User: The target is hemolysin-coregulated protein from Thiotrichales.

Target sequence: MAIYLDYEGIQGSVTAAGYQGMTELRHFKFGVLRKVSMKTGEMANRERSLPVFSPVYIEKRMDTATMDLFRSSVVGSQGKRATVHFVSTGNHQLIEYMAYTLENCLISDYLIYDSEFNQVPHEKMQLSYTSLLVSHTVRGANNQAVATQRYGYHLATATSL

Starting minibinder sequence: GELTEDQQEELEELIEELEDAAEDVEGQGEWEPVMDAADKIYILFKKNVGPEQLFLNVLSENFNMPFFFAS

The two are predicted to dock like this:
């Protein structure tokens, strides 16, 4: 499995067909929290509790995208589109099964560090955003796409897409 | 795979850590303690059961917390 980041205006080292110029991620973390009360006095607040979405947490090895990502984390003020592609390698094919598209993305909490066992530094960061779209491609026995399921959410208006 | 008794106890402690941290979350800026606990849970499962991806949903009387982790 491979995870590729396409960050608007930033070129990485990926050469895989269909993903050229993206940057490869080592780790991806994402969560959603919805506060829900089962106590009698708080049952009415369940309908008012909106989900809170995490930043996207990523970790990658240093590559040609590193200096542009660092610059964006320090001086970037214009939100960018970021798309994270989840790709399976089966039967000599690259098969995308999921993608996260983040709108108005800003980079924060940027850290470069050296792993004791790596010759190339690693970097980790957080991606904030104002809306997201998650797409999932359902596949048949021959890896042919059967359906695509999508979920979108606008954080500023607290609405589904 | 199955977790050992010691690993099950560790998981229970990590879930409690996660739930405690979740009480303080109001926006994107307060997620680090939650993600630190969730990452420890992911590492525990990755070491013992070996998933490249983890969909984890933590349900309690006060929270619903789905997570997606991949590496």
């Amino acid at each position: 499995m491979a995870i590729y980041l396409d960050y608007e205006g930033i070129q990485g080292s990926v050469t895989a067909a269909g993903y050229q110029g993206m940057t490869e991620l080592r780790h991806f973390k994402f969560g959603v929290l919805r506060k829900v009360s089962m106590k009698t006095g708080e049952m009415a607040n369940r309908e008012r509790s909106l989900p809170v979405f995490s930043p996207v947490y990523i970790e990658k090895r240093m590559d040609t995208a590193t200096m542009d990502l660092f610059r964006s984390s320090v001086v970037g003020s214009q939100g960018k589109r970021a798309t994270v592609h989840f790709v399976s390698t089966g039967n000599h094919q690259l098969i995308e099964y999921m993608a996260y598209t983040l709108e108005n993305c800003l980079i924060s909490d940027y850290l470069i560090y050296d792993s004791e066992f790596n010759q190339v530094p690693h970097e980790k960061m957080q991606l904030s955003y104002t809306s997201l779209l998650v797409s999932h491609t359902v596949r048949g026995a021959n890896n042919q796409a059967v359906a695509t399921q999508r979920y979108g959410y606008h954080l500023a208006t607290a609405t589904s897409l | 795979g199955e977790l050992t008794e010691d690993q099950q106890e560790e998981l229970e402690e990590l879930i409690e850590e996660l739930e405690d941290a979740a009480e303080d979350v109001e926006g994107q800026g307060e997620w680090e303690p939650v993600m630190d606990a969730a990452d420890k849970i992911y590492i525990l499962f990755k070491k013992n059961v070996g998933p490249e991806q983890l969909f984890l949903n933590v349900l309690s009387e006060n929270f619903n917390m789905p997570f997606f982790f991949a590496s």

All structures and binding effects here come from computation, not from measurement.

What does F69I do in the binder's second strand?

Model: It is predicted to be beneficial and becomes the working design. Isoleucine lies against target K29, just as phenylalanine does. Its branched side chain favors strand geometry, which may help this segment pair with the target's own strand. Elsewhere, binder W31 and E32 pick up contacts with target Y57.

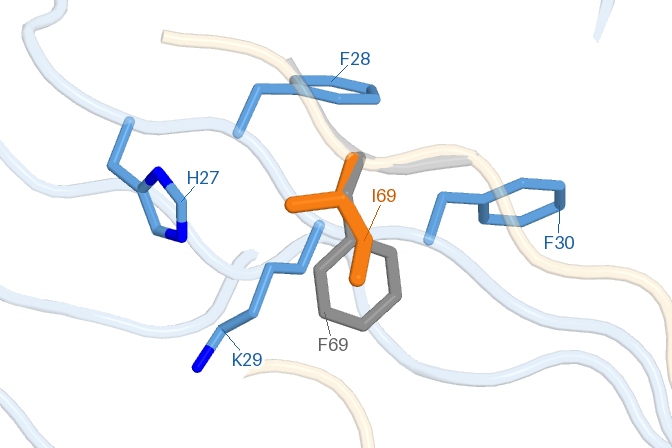
F69I beside target H27, F28, K29 and F30, with the old side chain in gray, the new one in orange and target residues in blue. Each close-up shows one of several predicted models, with close polar atoms joined by dashes; the text follows the consensus of the predictions, so the two can differ.

User: What about W31F in the second helix?

Model: This variant underperforms badly in silico and is dropped. The tryptophan covers a broad, largely nonpolar target patch spanning G31 to L33, V52 to P55 and Y57. With phenylalanine, no reliable bound arrangement emerges. The smaller ring may cover too little in this setting, but there are no contacts to confirm that.

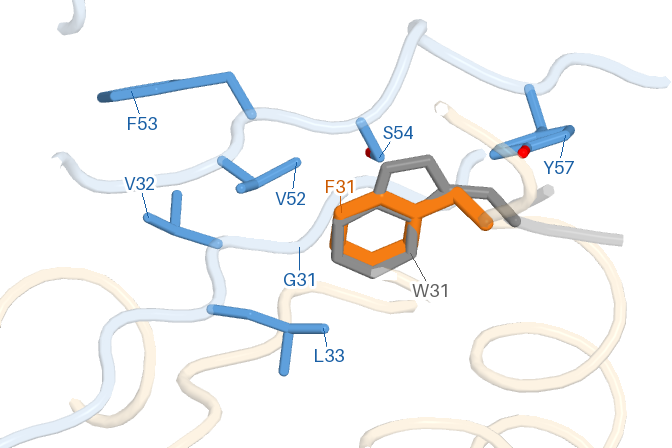
W31F among target G31, V32, L33, V52, F53, S54 and Y57.

User: And N62I/F63L/F68L/I69Y?

Model: The set is predicted to be strongly deleterious. In the working design, binder N62 pairs its backbone with target V36, and binder F63 and I69 rest on target L33/K35 and K29, respectively. Binder F68 sits among target F28, F86, M98 and Y100. The variant cannot be placed with confidence, so no single replacement can be blamed.

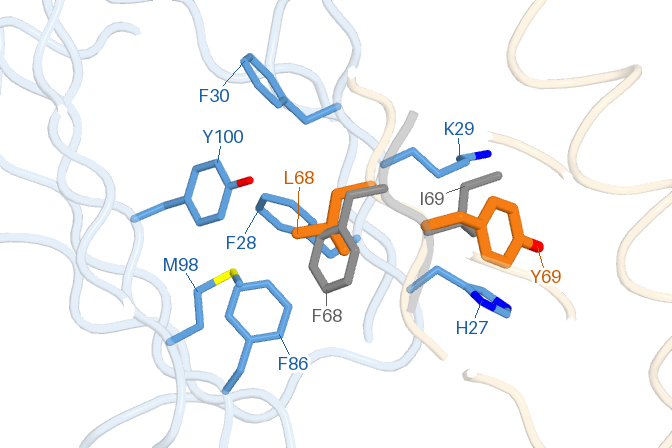
F68L and I69Y near target F28, K29, F30, F86, M98 and Y100.

User: How does Y42F fare in the second helix?

Model: It outperforms the working design in silico and takes its place. Either ring packs against target H27, and binder D39 now leans on that histidine too. The tyrosine hydroxyl has no evident hydrogen-bond partner on the target, so removing it may keep the useful ring while sparing the cost of shedding water.

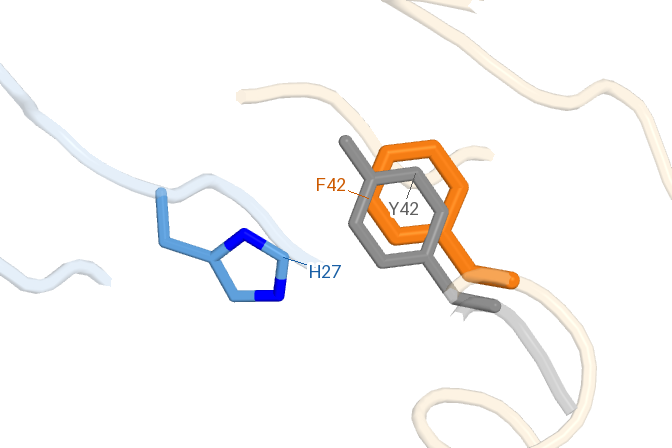
Y42F next to target H27.

User: What happens with Q53E/F63Y/I69F?

Model: This combination is predicted to be deleterious. Binder residue 53 keeps its hydrogen bond to target Y97, and the new Y63 touches target K35 as well as L33, but binder D39 loses contact with target H27. I69F undoes an earlier gain, making it a plausible contributor, though it is not isolated here.

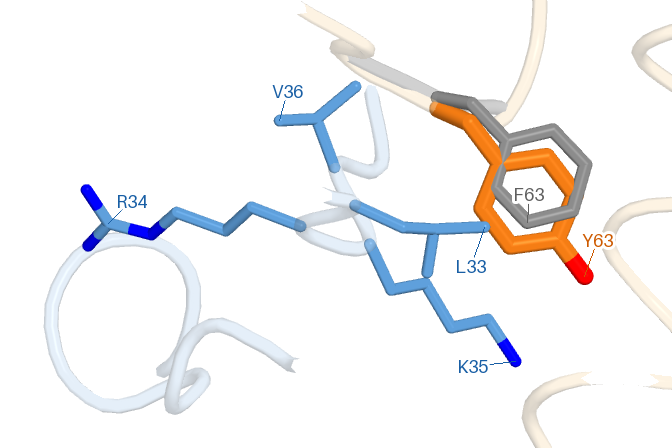
F63Y alongside target L33, R34, K35 and V36.

User: What is the prediction for D39E/Q53K/F68Y/A70T?

Model: It underperforms by a wide margin in silico, with no trustworthy model of the complex. All four positions normally engage the target. Binder D39 forms a salt bridge with target K29, binder Q53 hydrogen-bonds to target Y97, and binder F68 and A70 both pack against target F86. Adding hydroxyl groups at that nonpolar surface could be costly, but the cause is unresolved.

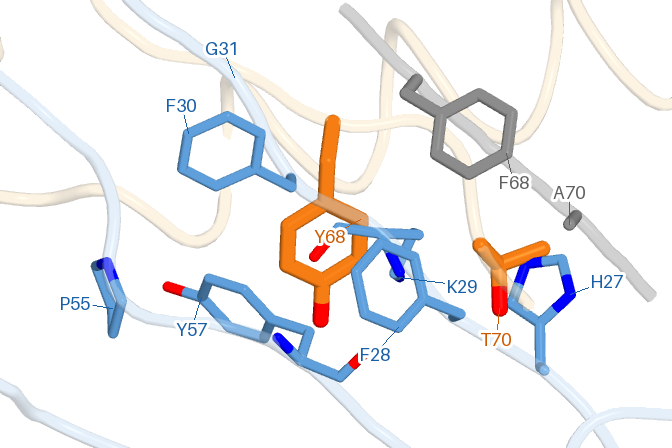
F68Y and A70T, with the variant overlaid on the earlier design's pose, near target H27, F28, K29, F30 and Y57.

User: How about E26Y/N64D/P66V?

Model: Together they are predicted to be beneficial, and all three enter the working design. In the first helix, glutamate 26 touches only target K35, whereas tyrosine also reaches target L33 and V52 and hydrogen-bonds to target S49. Binder D64 adds a salt bridge with target R48. Binder V66 keeps the backbone pairing with target V32 and should suit a strand better than proline. Any of these could contribute.

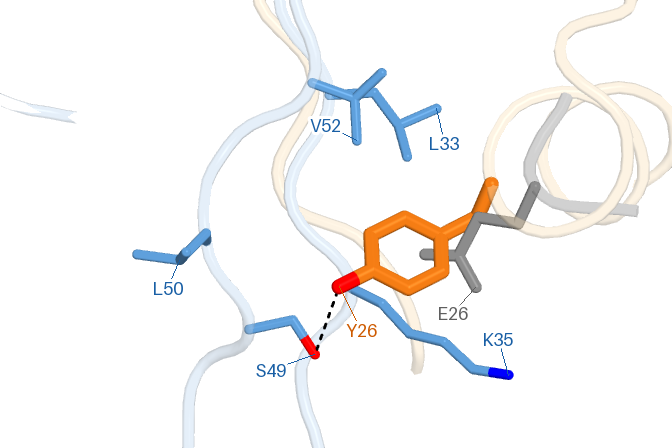
E26Y among target L33, K35, S49, L50 and V52.

User: Does I43R in the second helix change anything?

Model: It is predicted to be neutral, so the working design keeps isoleucine. Neither side chain makes a lasting contact with the target, which probably explains why the added positive charge matters so little.

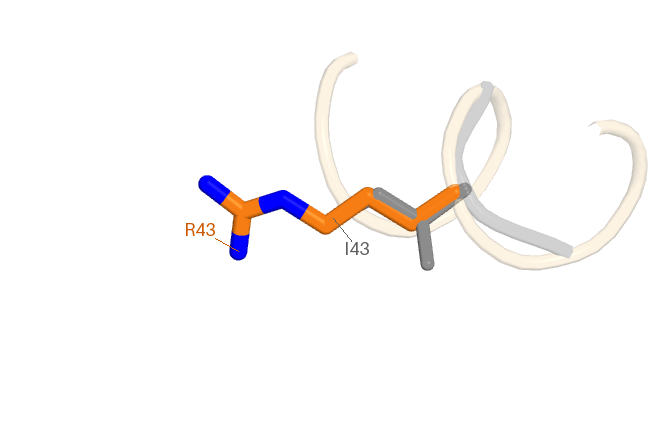
I43R, with no target residue near enough to show.

User: And F63Y on its own?

Model: It performs on a par with the working design in silico and is not adopted. Both rings lie against target L33 and K35. The hydroxyl appears to be tolerated without finding a new partner.

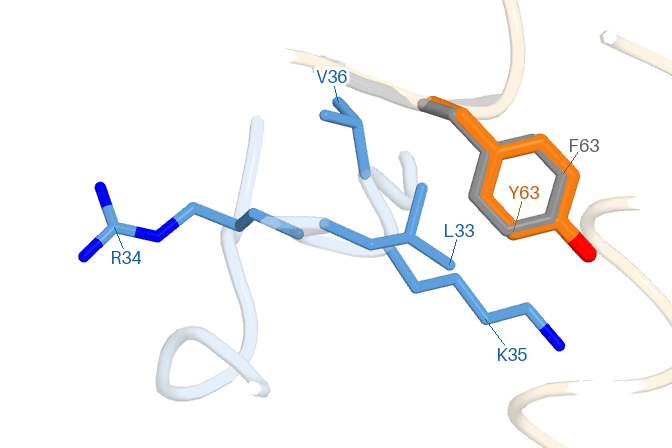
F63Y beside target L33, R34, K35 and V36.

User: What does M65R do in the second strand?

Model: The predicted effect is strongly deleterious. Arginine still touches target L33, but it brings a charge to a nonpolar spot that methionine probably suits better. Binder F63 also loses contact with that leucine, and farther away binder S71 loses its hydrogen bond to target H27.

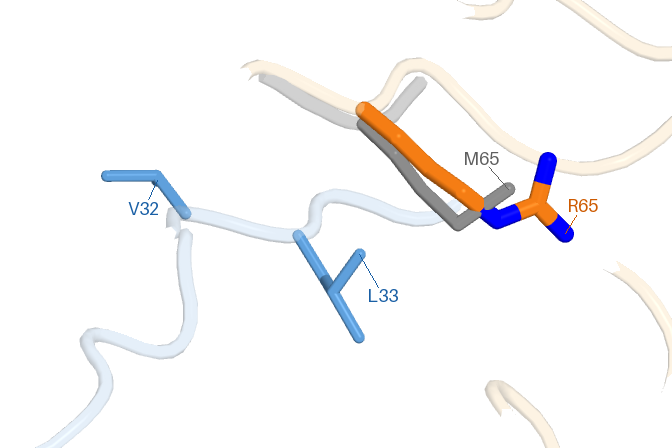
M65R next to target V32 and L33.

User: What about E52A/F63M/F68V?

Model: This variant underperforms in silico. Alanine at binder position 52 gives up a hydrogen bond to the backbone of target M1 and only grazes that residue. Binder M63 preserves the contacts with target L33 and K35. Binder V68 touches target F28 and F30 but no longer reaches F86, M98 or Y100. Underfilling that hydrophobic site is a plausible cost, though it cannot be separated from the other replacements.

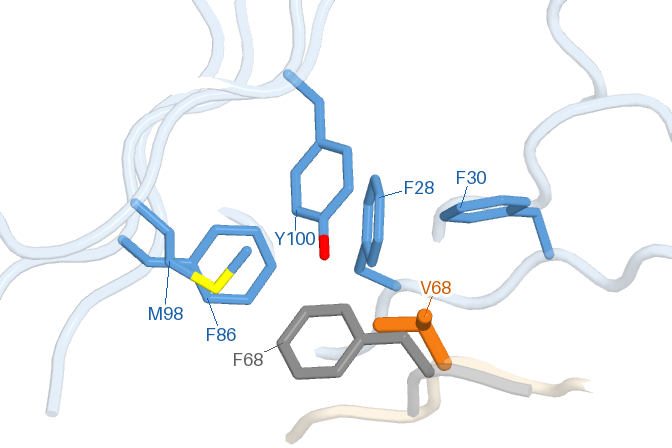
F68V with target F28, F30, F86, M98 and Y100.

User: How does W31F/F42A/F68W compare?

Model: It is predicted to be deleterious, so the working design stands. Binder F31 holds on to target L33 and V52 through P55 but loses G31, V32 and Y57. Binder A42 no longer contacts target H27, while binder W68 meets the same target residues as phenylalanine. Lost packing may explain the decline, although the variant does settle on the target, unlike the earlier one with W31F alone.

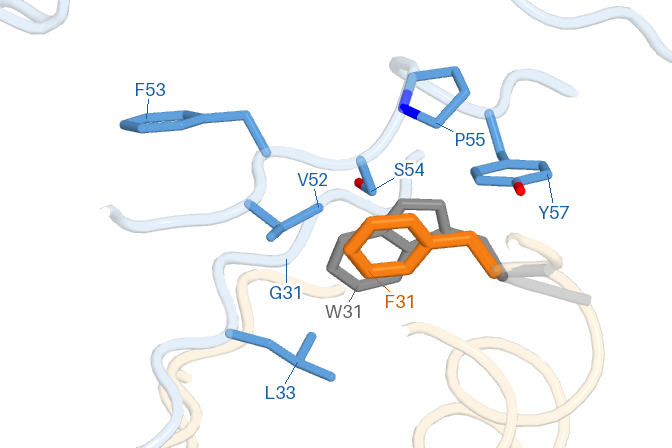
W31F against target G31, L33, V52, F53, S54, P55 and Y57.

User: And A22S/I69F/S71L?

Model: In silico, it underperforms severely. Binder S22 puts a polar group against target L33, and binder F69 again replaces the isoleucine favored beside target K29. Binder L71 trades a hydrogen bond to target H27 for nonpolar contact, and binder D39 loses its hydrogen bond to that histidine too. Weaker polar anchoring there may contribute, but each replacement is suspect.

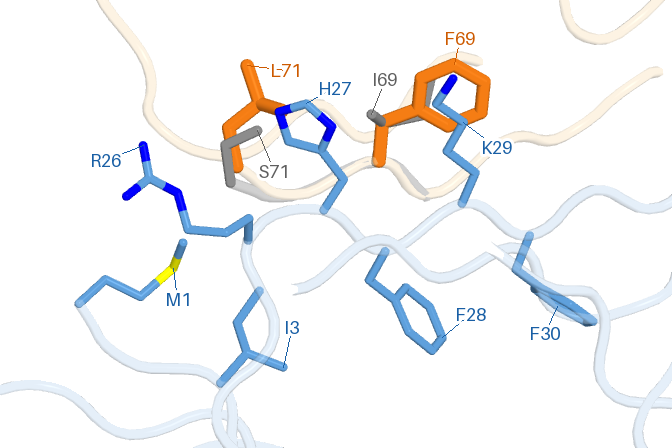
S71L and I69F near target R26, H27, F28, K29 and F30.

User: What comes of E52L/E61Y/A70F?

Model: A strongly deleterious effect is predicted, despite some new contacts. Binder Y61 packs against target M38 and K39, where glutamate only brushes V36 and R46. Binder F70 adds packing against target F28. However, binder L52 loses target M1, and binder D39 lets go of target H27. The large ring at position 70 may shift the strand's end, though that is only one possibility.

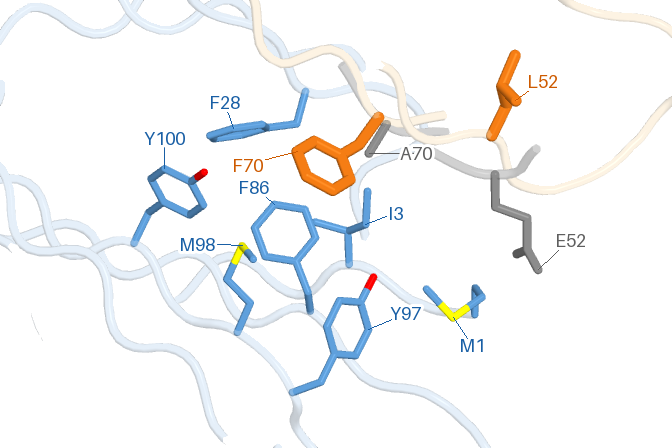
A70F and E52L near target M1, I3, F28, F86, Y97, M98 and Y100.

User: What does F42L do?

Model: It greatly underperforms the working design in silico. Leucine hardly reaches target H27, against which phenylalanine packs, and binder D39 also stops packing there. Being hydrophobic is apparently not enough at this position. A flat ring probably meets the histidine better.

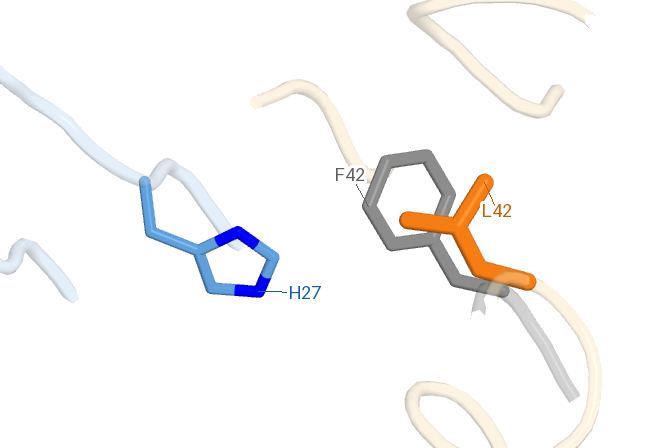
F42L beside target H27.

User: And M65Y?

Model: This replacement is predicted to be highly deleterious. Tyrosine still touches target L33, so the local contacts do not explain the drop. Since arginine also fares poorly, the site may need a slim, flexible, nonpolar side chain like methionine.

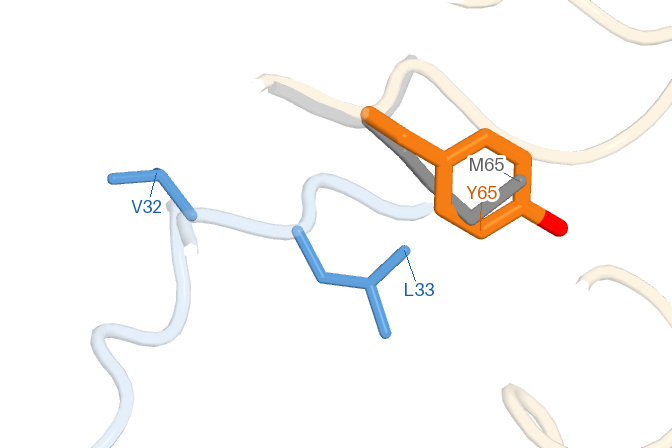
M65Y next to target V32 and L33.

User: How does W31F/I43R/E52D/F63Y turn out?

Model: It outperforms in silico and becomes the new working design. Binder F31 again covers less of the target than tryptophan, but binder M35 now reaches target G31, and binder D36 gains a salt bridge with target K29. Binder R43 just brushes target H27. Binder D52 stays against target M1 without the hydrogen bond, and binder Y63 keeps target K35 but loses L33.

I43R and F63Y are each predicted to be neutral alone, and W31F alone is strongly deleterious in an earlier design, so the gain belongs to the combination. A slight repositioning of the helix may compensate for the smaller ring.

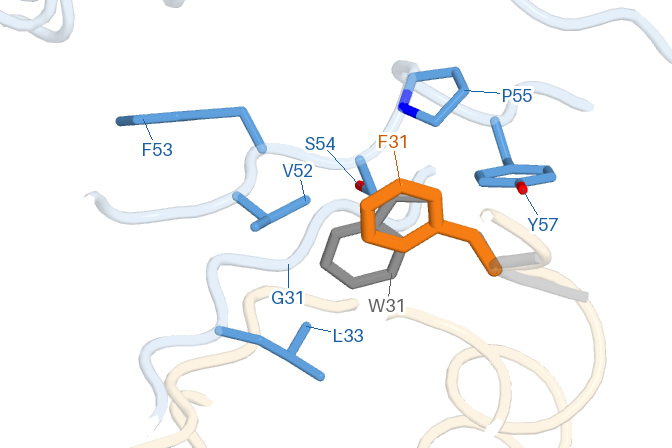
W31F among target G31, L33, V52, F53, S54, P55 and Y57.

User: What about E13D in the first helix?

Model: The prediction is neutral, and the replacement is not kept. Neither residue has a persistent target contact, and the negative charge is unchanged.

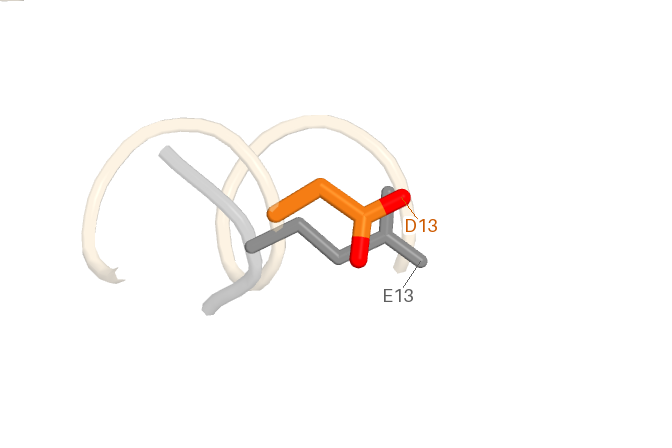
E13D, with no target residue within drawing range.

User: And N62K in the loop before the second strand?

Model: It makes essentially no difference in silico, so asparagine stays. Both residues hydrogen-bond to target V36 through the backbone, which probably leaves the side chain some freedom.

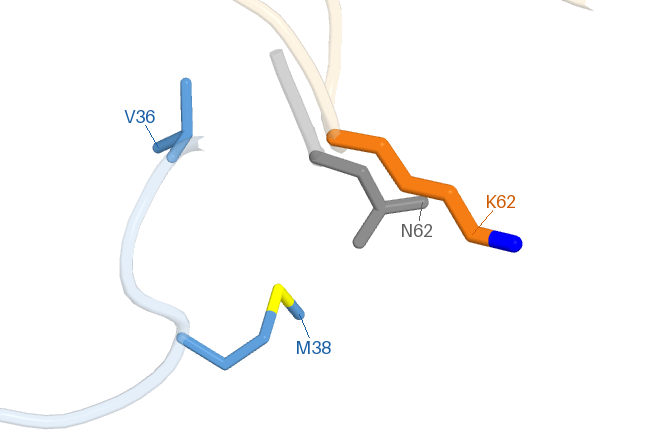
N62K near target V36 and M38.

User: Which design is best overall, and what does this target want from a binder?

Model: The best carries E26Y/W31F/Y42F/I43R/E52D/F63Y/N64D/P66V/F69I. It far outperforms the starting design in silico, and its interface is modelled with confidence.

Final sequence: GELTEDQQEELEELIEELEDAAEDVYGQGEFEPVMDAADKIFRLFKKNVGPDQLFLNVLSENYDMVFFIAS

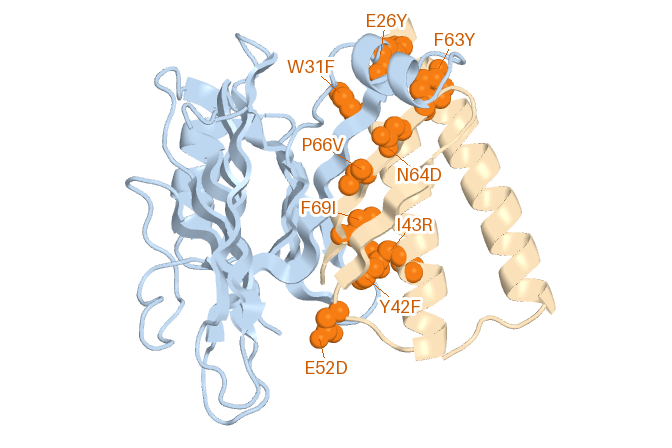
The whole final complex, with the target in pale blue, the binder in pale orange and side chains that differ from the start as orange spheres.

The predictions favor a binder that extends the target's sheet, with binder residues 62, 64, 66, 68 and 70 pairing through the backbone with target V36, R34, V32, F30 and F28. Along that binder strand, they favor methionine at 65 against target L33, isoleucine at 69 against target K29, and either phenylalanine or tyrosine at 63. Binder F68 fills the hydrophobic site formed by target F28, F86, M98 and Y100, with a small A70 nearby, although alternatives at these two positions appear only in combinations.

From the helices, the favored design presents Y26 to target K35 and V52, and an aromatic ring at 31 to the patch around target L33 and P55, with the preferred ring depending on the surrounding sequence. Target K29 is matched by the acidic binder residues D36 and D39. Target H27 is met by the ring of binder F42 and by hydrogen bonds from binder D39 and S71.

The predictions argue against arginine or tyrosine at binder position 65 and leucine at 42. More tentatively, they discourage shrinking binder F68, enlarging binder A70 or giving up the hydrogen bonds to target H27.